# A nanobody against an archaeal universal stress protein

The starting design is a nanobody of 122 residues that lays its CDR3 loop along the last strand of its target, an archaeal nucleotide-binding protein related to universal stress protein UspA. The structures and binding effects described here are computed, and none is measured.

Target sequence: MHLLLCLGPGEPAVDAFDSAVERATEADDDVTVAVFGDSEDRERLTAHARDRLEGVDVPAELRELESDPASRLVELAEEEGVDRIVLSGGERSPLGKIQLSRVAEFVLLNATTTVTLIR

Starting nanobody: QVQLVESGGGLVQAGGSLRLSCAASGSGLRVVIMGWYRQAPGKQRELVAVITNGGGTEYADSVEGRSTISSDNAKNTVYLQLSSLKPEDTAVYYCNAFWEDLDDSRVEDVYWGQGTQVTVSS

The two are predicted to dock like this:
């Protein structure tokens, strides 16, 4: 499959990204990584992504998203023809509800592509 | 492999009622949340109601008191009872499901149905 891996600021998002890379490697999937956040976060997260992808034996591409990350993720998934968009699922509420970031919620509601959530 | 089959839409008079149903099927996955969303022409898709496999529910303000979501977990089927319908409830109603991966409980896939039209005439 071709996956769009979404990497934004925060440890849950970084942990989800690391898990997604491991799973993609095991499944021999192709990946596109989209990094978003403010300028400092993007620099740090891009370096993290490159480090994780350096030893990976699957095709991988990296994209930085400077503005409107939620809309840009949906557009990028369509442009690249990806099979899945992979996002952090965040934490569940005490009632078992999924609490999603603003970006993840927008992508879930607006993408025609299948969404995978990793916690 | 994963399919959501929606039914129960149609044309109804204002003040009437409808029951929507959505059956989920697929192997290797466990349904943990099912929900109903709707999209009116020219609008964004919005939440109507969700139910967890533990029975927890959440409703949008616009339908609270006029809707009931329920499930038959043995059939992986969710029902949405709408009553006191208004013309502004006219929309395509979409079912979705969150599917937990049986081999990795941290992973959930979200699937959508094709939608069912609800039209409320005045």
């Amino acid at each position: 499959m071709h996956l769009l891996l979404c990497l934004g600021p925060g440890e849950p998002a970084v942990d989800a990204f690391d898990s997604a890379v491991e799973r993609a490697t095991e499944a021999d999937d192709d990946v596109t990584v989209a990094v978003f956040g403010d300028s400092e976060d993007r620099e740090r997260l891009t370096a993290h992504a490159r480090d994780r992808l350096e030893g990976v034996d699957v095709p991988a591409e990296l994209r930085e998203l400077e503005s409107d990350p939620a809309s840009r993720l949906v557009e990028l998934a369509e442009e690249e023809g990806v099979d899945r968009i992979v996002l952090s699922g965040g934490e569940r509420s005490p009632l078992g509800k999924i609490q999603l970031s603003r970006v993840a919620e927008f992508v879930l509601l607006n993408a025609t592509t299948t969404v995978t959530l990793i916690r | 492999q994963v399919q959501l089959v929606e039914s129960g839409g149609g044309l109804v008079q204002a003040g009437g009622s409808l029951r929507l149903s959505c059956a989920a099927s697929g192997s290797g996955l466990r349904v943990v949340i099912m929900g109903w969303y709707r999209q009116a022409p020219g609008k964004q898709r919005e939440l109507v109601a969700v139910i967890t496999n533990g029975g927890g529910t959440e409703y949008a303000d616009s339908v609270e008191g006029r809707s009931t979501i329920s499930s038959d977990n043995a059939k992986n089927t969710v029902y949405l009872q709408l009553s006191s319908l208004k013309p502004e409830d006219t929309a395509v109603y979409y079912c979705n499901a969150f599917w937990e991966d049986l081999d990795d409980s941290r992973v959930e896939d979200v699937y959508w149905g094709q939608g069912t039209q609800v039209t409320v005439s005045s």

Numbering is sequential along each chain and follows no antibody scheme. The binder's Arg106, Glu108 and Val110 pair backbone to backbone with the target's Arg119, Leu117 and Val115, respectively. Acidic side chains in CDR3 form salt bridges with the target's Arg23, Arg84, Arg92 and Arg119. Nearby, CDR1 and CDR2 meet the target's stretch from Gly96 to Ile98, while the framework's Tyr37 and Trp112 rest on its helical Leu109.

Each variant is compared with its parent, the best design up to that point. All substitutions are in the binder.

## The binding loops

Is it true that changing valine 31 to isoleucine leaves binding unaffected? Yes, predicted binding is essentially the same. Neither side chain makes a lasting contact with the target from this CDR1 position, so the extra carbon presumably has nothing to bury itself against. The parent stays.

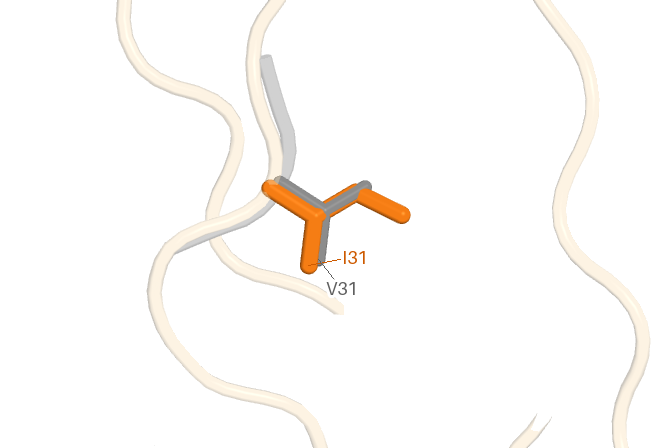
Valine 31 to isoleucine, with no target residue near enough to draw; close-ups show the old side chain in gray, the new in orange and target residues in blue. Each close-up shows one of several predicted models, with close polar atoms joined by dashes; a bond that most other predictions lack is treated as absent in the text.

Is binding damaged by changing aspartate 101 to tyrosine, valine 107 to aspartate and valine 110 to lysine together? It is: predicted binding suffers severely, and the variant is dropped. In the parent's CDR3, Asp101 forms a salt bridge with the target's Arg23, Val107 lies against its Arg23 and Ile118, and Val110 against its Leu108 and Leu117. The variant cannot be placed reliably on the target, so its contacts are unknown. Putting charges where valines meet nonpolar surface is a plausible cause, but no single substitution can be blamed.

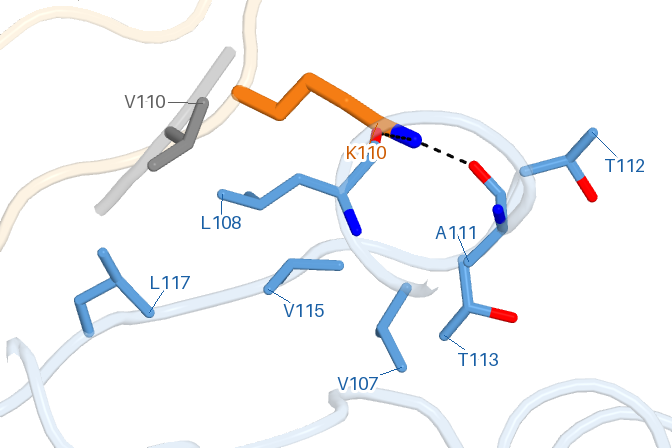
Valine 110 to lysine, with target residues including Leu108, Val115 and Leu117.

Does changing glycine 56 to asparagine compromise binding relative to the parent? No, the two are predicted to be about equal. Gly56, in CDR2, has no persistent contact, whereas the asparagine hydrogen bonds to the backbone of the target's Leu95. A hydrogen bond on an exposed loop may do little more than replace one with water. The substitution is not kept.

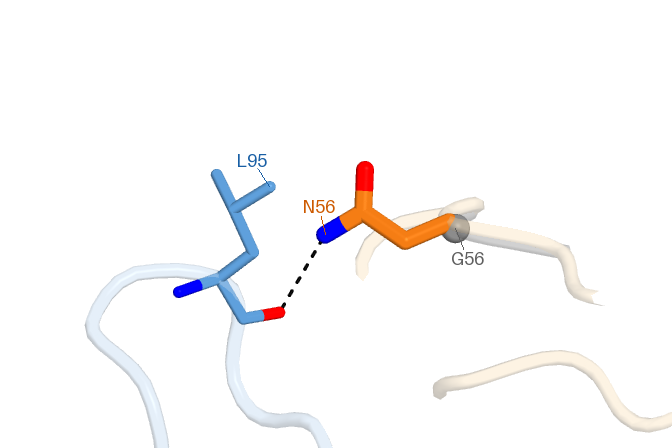
Glycine 56 to asparagine, beside the target's Leu95.

## The target's stretch from Leu95 to Ile98

Would binding be unaffected by changing isoleucine 33 to glutamate? No, it is predicted to rise. The CDR1 isoleucine simply rests against the target's Ile98. Glutamate instead lies along the target's Lys97 and hydrogen bonds to the backbone of Ile98. The binder's Val50 also comes against Lys97, while its Asp101 loses the salt bridge to Arg23. The likely lesson is that a backbone offers polar partners even at a hydrophobic residue, and isoleucine cannot use them. This variant becomes the parent.

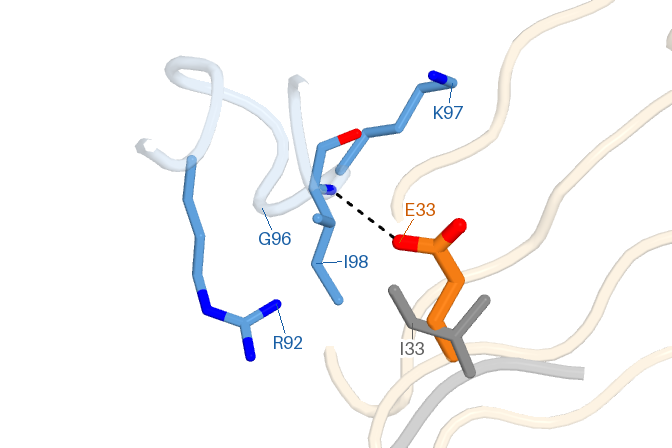
Isoleucine 33 to glutamate, with the target's Arg92, Gly96, Lys97 and Ile98.

Do threonine 52 to arginine, aspartate 101 to serine and arginine 106 to leucine, made together, damage binding? They do, and the predicted loss is large. The parent's Thr52, in CDR2, sits against the target's Gly96 and hydrogen bonds to the backbone of Leu95. Arginine bonds to the Gly96 backbone instead, but brings its positive charge close to the target's Arg92. Ser101 only grazes Arg23, as the aspartate does. Leu106 keeps the backbone pairing with Arg119 but gives up a hydrogen bond to the target's Ser19.

The binder's Glu58 gains a salt bridge to Lys97, yet its Glu33 loses the bond to Ile98, and its Val50 and Trp112 lose packing. Repulsion and crowding at position 52 may contribute, though the substitutions cannot be separated. None is kept.

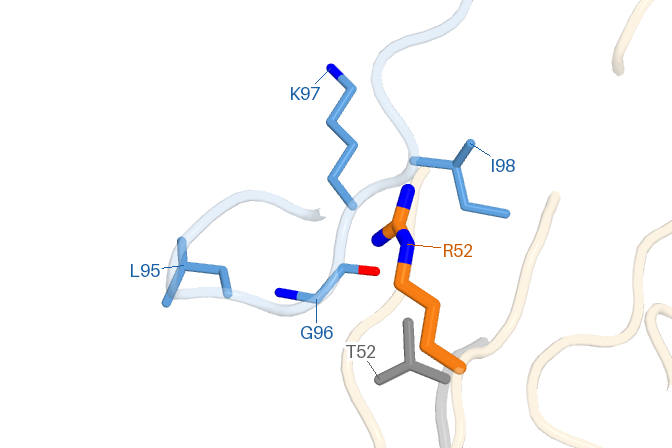
Threonine 52 to arginine, with the target's Leu95, Gly96, Lys97 and Ile98.

Does combining glutamate 33 to leucine, threonine 57 to lysine and arginine 106 to isoleucine compromise binding? Yes, the prediction is far worse than for the parent, which stays. No trustworthy arrangement of the complex emerges, so only the chemistry can guide us. Leucine cannot make the side-chain hydrogen bond of Glu33 to the target's Ile98, nor isoleucine that of Arg106 to its Ser19. Lysine replaces a CDR2 threonine that only brushes the target's Leu95, adding positive charge near an already basic surface. Any of these could matter.

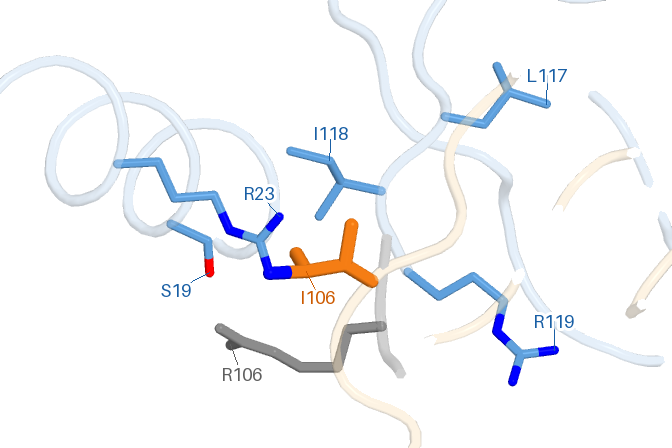
Arginine 106 to isoleucine, with target residues including Ser19, Arg23 and Arg119.

Is it true that threonine 52 to valine, aspartate 104 to tyrosine and tyrosine 111 to lysine together leave binding unaffected? No, predicted binding drops. Val52 lies against the target's Gly96 and Lys97 but has no hydroxyl for the Leu95 backbone. In CDR3, Tyr104 gives up the salt bridge to Arg23 and hardly reaches Arg119, while Lys111 packs against Thr114, which the tyrosine only skims.

The binder's Glu100 gains a salt bridge to Arg92 and its Ser105 a hydrogen bond to Arg23, while its Arg106 lets go of Ser19. The polar losses may outweigh the gains, with no one substitution clearly responsible. The parent stays.

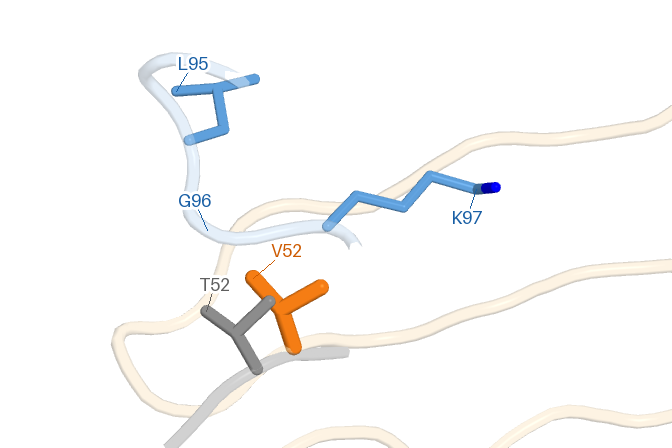
Threonine 52 to valine, with the target's Leu95, Gly96 and Lys97.

Does changing threonine 52 to serine, on its own, damage binding? It does; predicted binding suffers. Serine keeps the hydroxyl, yet holds neither the bond to the target's Leu95 nor the packing against Gly96, and the binder's Val50 slips off Lys97. Threonine's methyl group probably both fills space and orients the hydroxyl. Thr52 is retained.

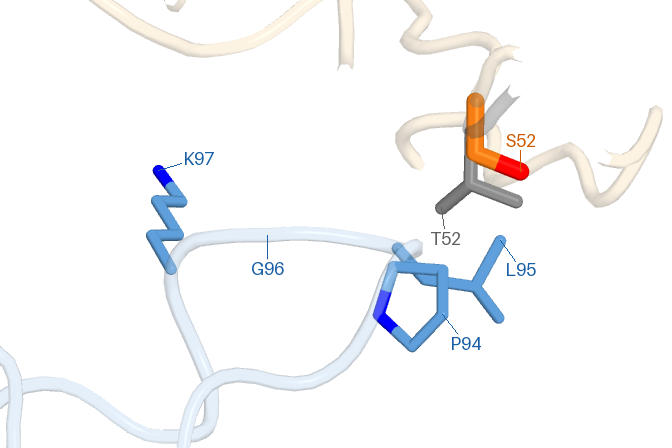
Threonine 52 to serine, with the target's Pro94, Leu95, Gly96 and Lys97.

## CDR3 and the target's last strand

Does changing phenylalanine 98 to arginine compromise binding? Yes, heavily, according to the prediction. The parent's Phe98 lies against a hydrophobic patch formed by the target's Ile98, Leu108 and Leu117. Arginine makes only glancing contact with the leucines, and the binder's Glu33, Val50 and Thr52 lose contacts along Gly96 to Ile98. A charged group is costly to bury, and removing the ring seems to loosen the neighboring interface too. The variant is discarded.

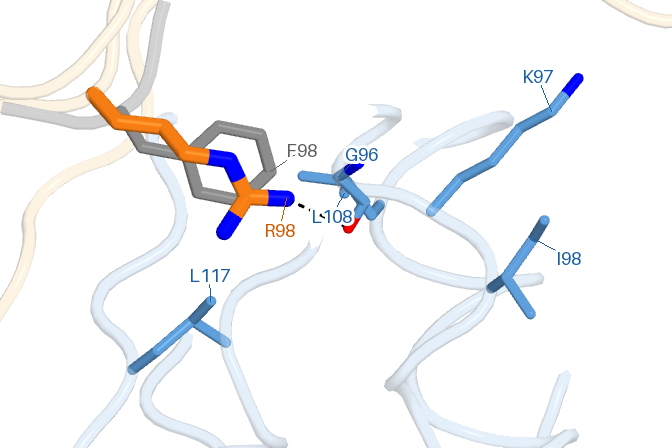
Phenylalanine 98 to arginine, with target residues including Ile98, Leu108 and Leu117.

Would changing aspartate 101 to tryptophan leave binding unaffected? Yes, the predicted result is essentially unchanged. In this parent the aspartate scarcely meets the target's Arg23, whereas tryptophan packs against it. Meanwhile the binder's Val107 loses its own packing on Arg23, and its Arg106 loses the bond to Ser19. The gain and losses may simply cancel, and Asp101 stays.

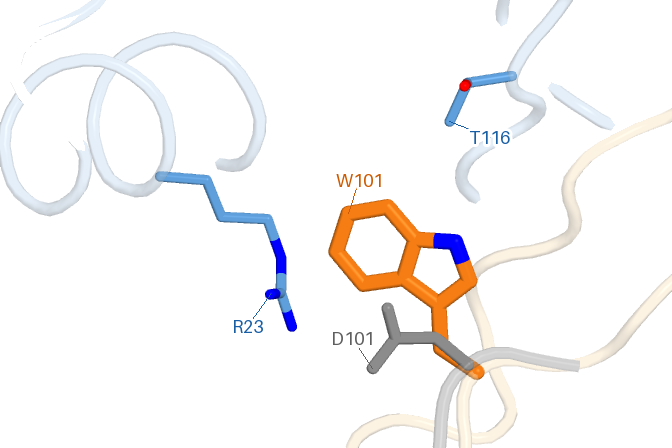
Aspartate 101 to tryptophan, with the target's Arg23 and Thr116.

Is binding damaged by changing arginine 106 to tyrosine? It is predicted to weaken, so the arginine remains. Tyrosine preserves the backbone pairing with the target's Arg119 and packs against that residue, and the binder's Ser105 and Glu108 gain contacts with Arg119 and Ile98, respectively. The bond to the target's Ser19 disappears, as does the packing of the binder's Val107 on Arg23. Those same contacts vanish in the Trp101 variant without a predicted penalty, so they do not by themselves explain this result.

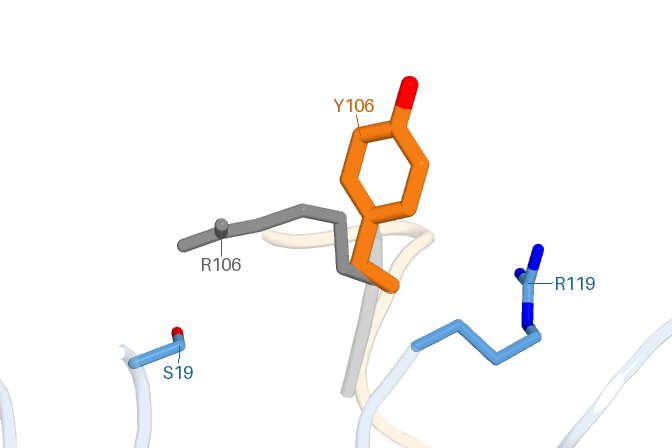
Arginine 106 to tyrosine, with the target's Ser19 and Arg119.

Does changing phenylalanine 98 to isoleucine compromise binding? Yes, predicted binding falls, though less than with arginine. The isoleucine still touches the target's Ile98 but no longer reaches Leu108 or Leu117, and new packing between the binder's Val110 and the target's Val115 does not make up the difference. Being hydrophobic is apparently insufficient without the breadth of a ring. Phe98 is kept.

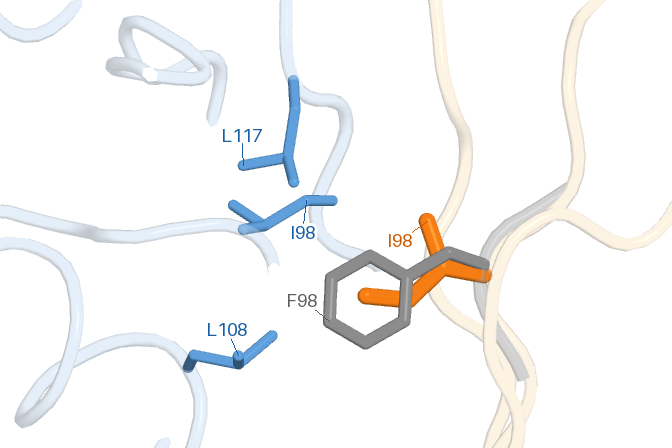
Phenylalanine 98 to isoleucine, with the target's Ile98, Leu108 and Leu117.

Is it true that changing glutamate 108 to isoleucine leaves binding unaffected? No, binding is predicted to improve. Glutamate forms salt bridges with the target's Arg92 and Arg119. Isoleucine gives these up, keeps the backbone pairing with Leu117 and packs against the target's Ile98. Salt bridges near solvent often yield little once the cost of shedding water is paid, so covering nonpolar surface may be worth more here. A β-branched side chain also suits a strand. This variant becomes the parent.

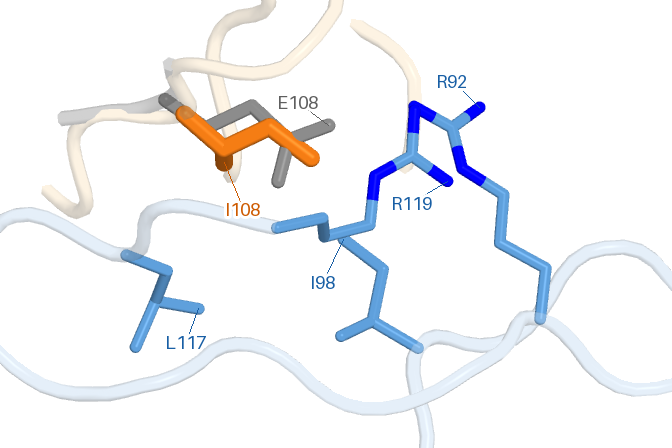
Glutamate 108 to isoleucine, with the target's Arg92, Ile98, Leu117 and Arg119.

Does changing aspartate 109 to histidine damage binding? It doesn't; predicted binding holds steady. Aspartate makes a salt bridge to the target's Arg84 and a hydrogen bond to Thr116, while histidine hydrogen bonds to both and packs against Thr116. The binder's Val32 gains packing on Arg92 and Ile98, and its Val110 loses contact with Leu117. A negative charge seems dispensable when polar contact is preserved. The parent stays.

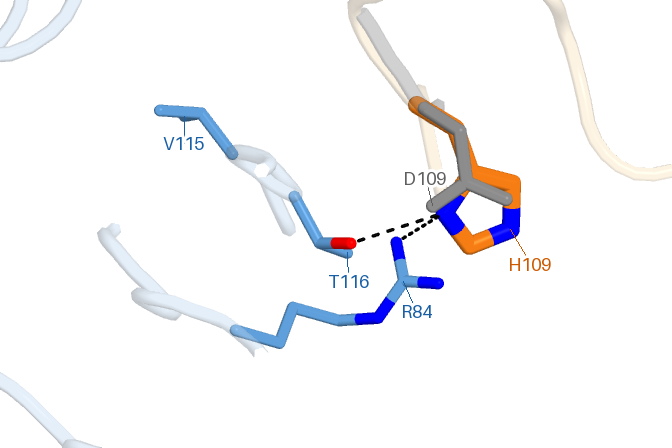
Aspartate 109 to histidine, with the target's Arg84, Val115 and Thr116.

## CDR1 and CDR3 around the target's Ile98

Does changing valine 32 to isoleucine compromise binding? No, it roughly matches the parent in the prediction. The CDR1 valine is only just within reach of the target's Arg92 and Ile98. The longer isoleucine packs against both, and the binder's Ile108 gains contact with Arg119. The contacts do not explain why this brings no clear benefit. Val32 stays.

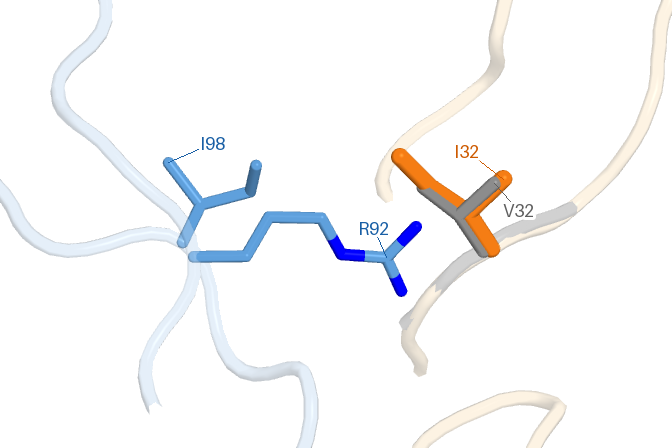
Valine 32 to isoleucine, with the target's Arg92 and Ile98.

Would binding be unaffected by glutamate 33 to glutamine, aspartate 101 to glutamate and aspartate 109 to histidine together? No, predicted binding rises. Gln33 keeps the hydrogen bond to the backbone of the target's Ile98 and packs against that residue instead of Lys97. Glu101 forms a salt bridge with Arg23, where the parent's shorter aspartate has no regular contact. His109 again engages Arg84 and Thr116. Elsewhere, the binder's Glu100 gains a salt bridge to Arg119, and its Val110 leaves Leu117.

Histidine alone makes little difference on this parent, which points toward Gln33, Glu101 or the combination, without settling which. All three are carried into the new parent.

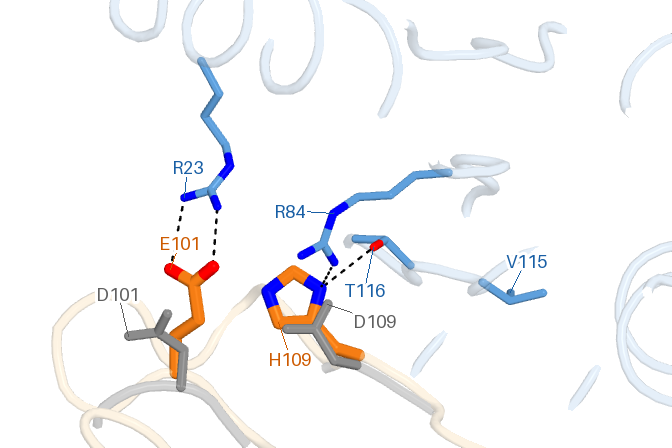
Aspartate 109 to histidine and aspartate 101 to glutamate, with the target's Arg23, Arg84, Val115 and Thr116.

Is binding damaged by changing glutamine 33 to tyrosine? It is; the predicted binding is weaker. Like glutamine, tyrosine hydrogen bonds to the backbone of the target's Ile98 and packs against it, and it also touches Lys97. The contacts therefore give no explanation, although a rigid ring may fit less comfortably than a slim, flexible chain. Gln33 is retained.

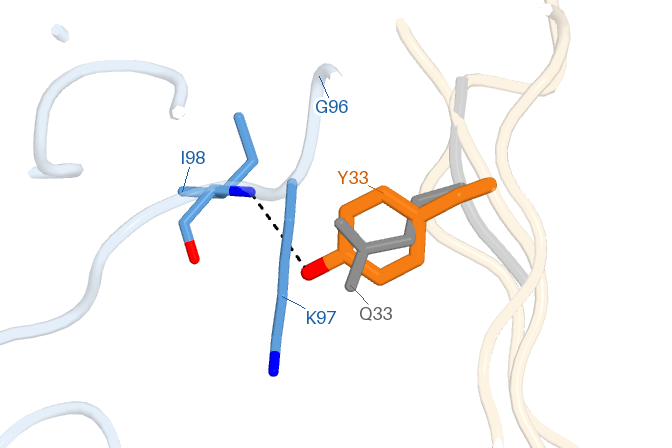
Glutamine 33 to tyrosine, with the target's Gly96, Lys97 and Ile98.

Does changing phenylalanine 98 to tyrosine compromise binding? No, it is predicted to match the parent. Both rings lie against the target's Ile98 and Leu117, and the hydroxyl finds no new partner. Beside the arginine and isoleucine results, this suggests that the aromatic ring is what counts. The parent stays.

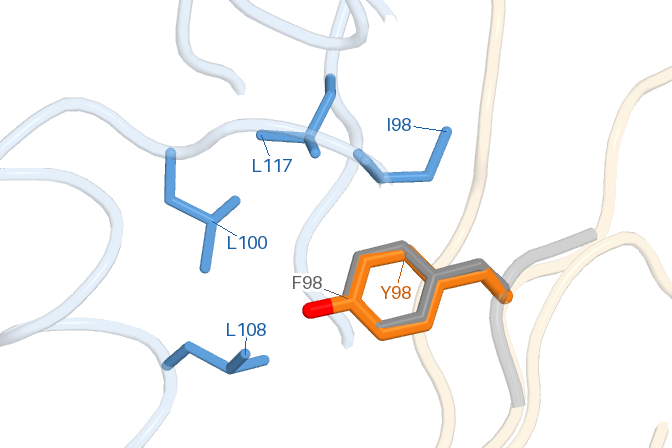
Phenylalanine 98 to tyrosine, with the target's Ile98, Leu100, Leu108 and Leu117.

## What this target wants from a binder

The best design overall carries Gln33, Glu101, Ile108 and His109 in place of the starting residues. It is predicted to bind far better than the starting nanobody, and its interface is modelled with confidence.

Final nanobody: QVQLVESGGGLVQAGGSLRLSCAASGSGLRVVQMGWYRQAPGKQRELVAVITNGGGTEYADSVEGRSTISSDNAKNTVYLQLSSLKPEDTAVYYCNAFWEELDDSRVIHVYWGQGTQVTVSS

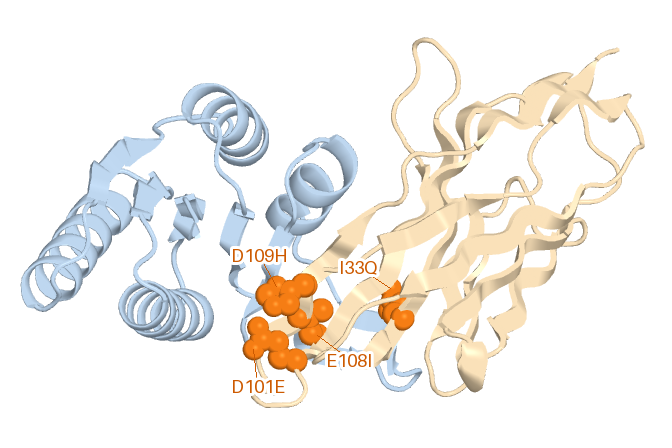
The whole final complex, with the target in pale blue, the binder in pale orange and side chains that differ from the start as orange spheres.

The predictions favor a CDR3 that pairs with the target's last strand through binder positions 106, 108 and 110, and covers the hydrophobic patch of Ile98, Leu108 and Leu117. That calls for an aromatic ring at binder position 98 and isoleucine in preference to glutamate at 108. The binder's Val110, Tyr37 and Trp112 extend the packing over the target's Leu108 and Leu109, though none is tested alone.

Along the target's Leu95 to Ile98, the predictions favor glutamine or glutamate at binder position 33, able to hydrogen bond to the backbone, and threonine at 52. Arginine is preferred at 106. The binder's Glu100, Glu101 and Asp104 meet the target's arginines in the final model, although their individual worth is uncertain, and position 109 accepts histidine or aspartate.

The predictions argue against arginine or isoleucine at binder position 98, tyrosine at 33 or 106, and serine at 52. Charges at 107 and 110 and added positive charge in CDR2 are also suspect, though they appear only in combinations. Extra contacts at 32 or 56 bring no clear predicted gain, so a new contact alone is too little reason to keep a substitution.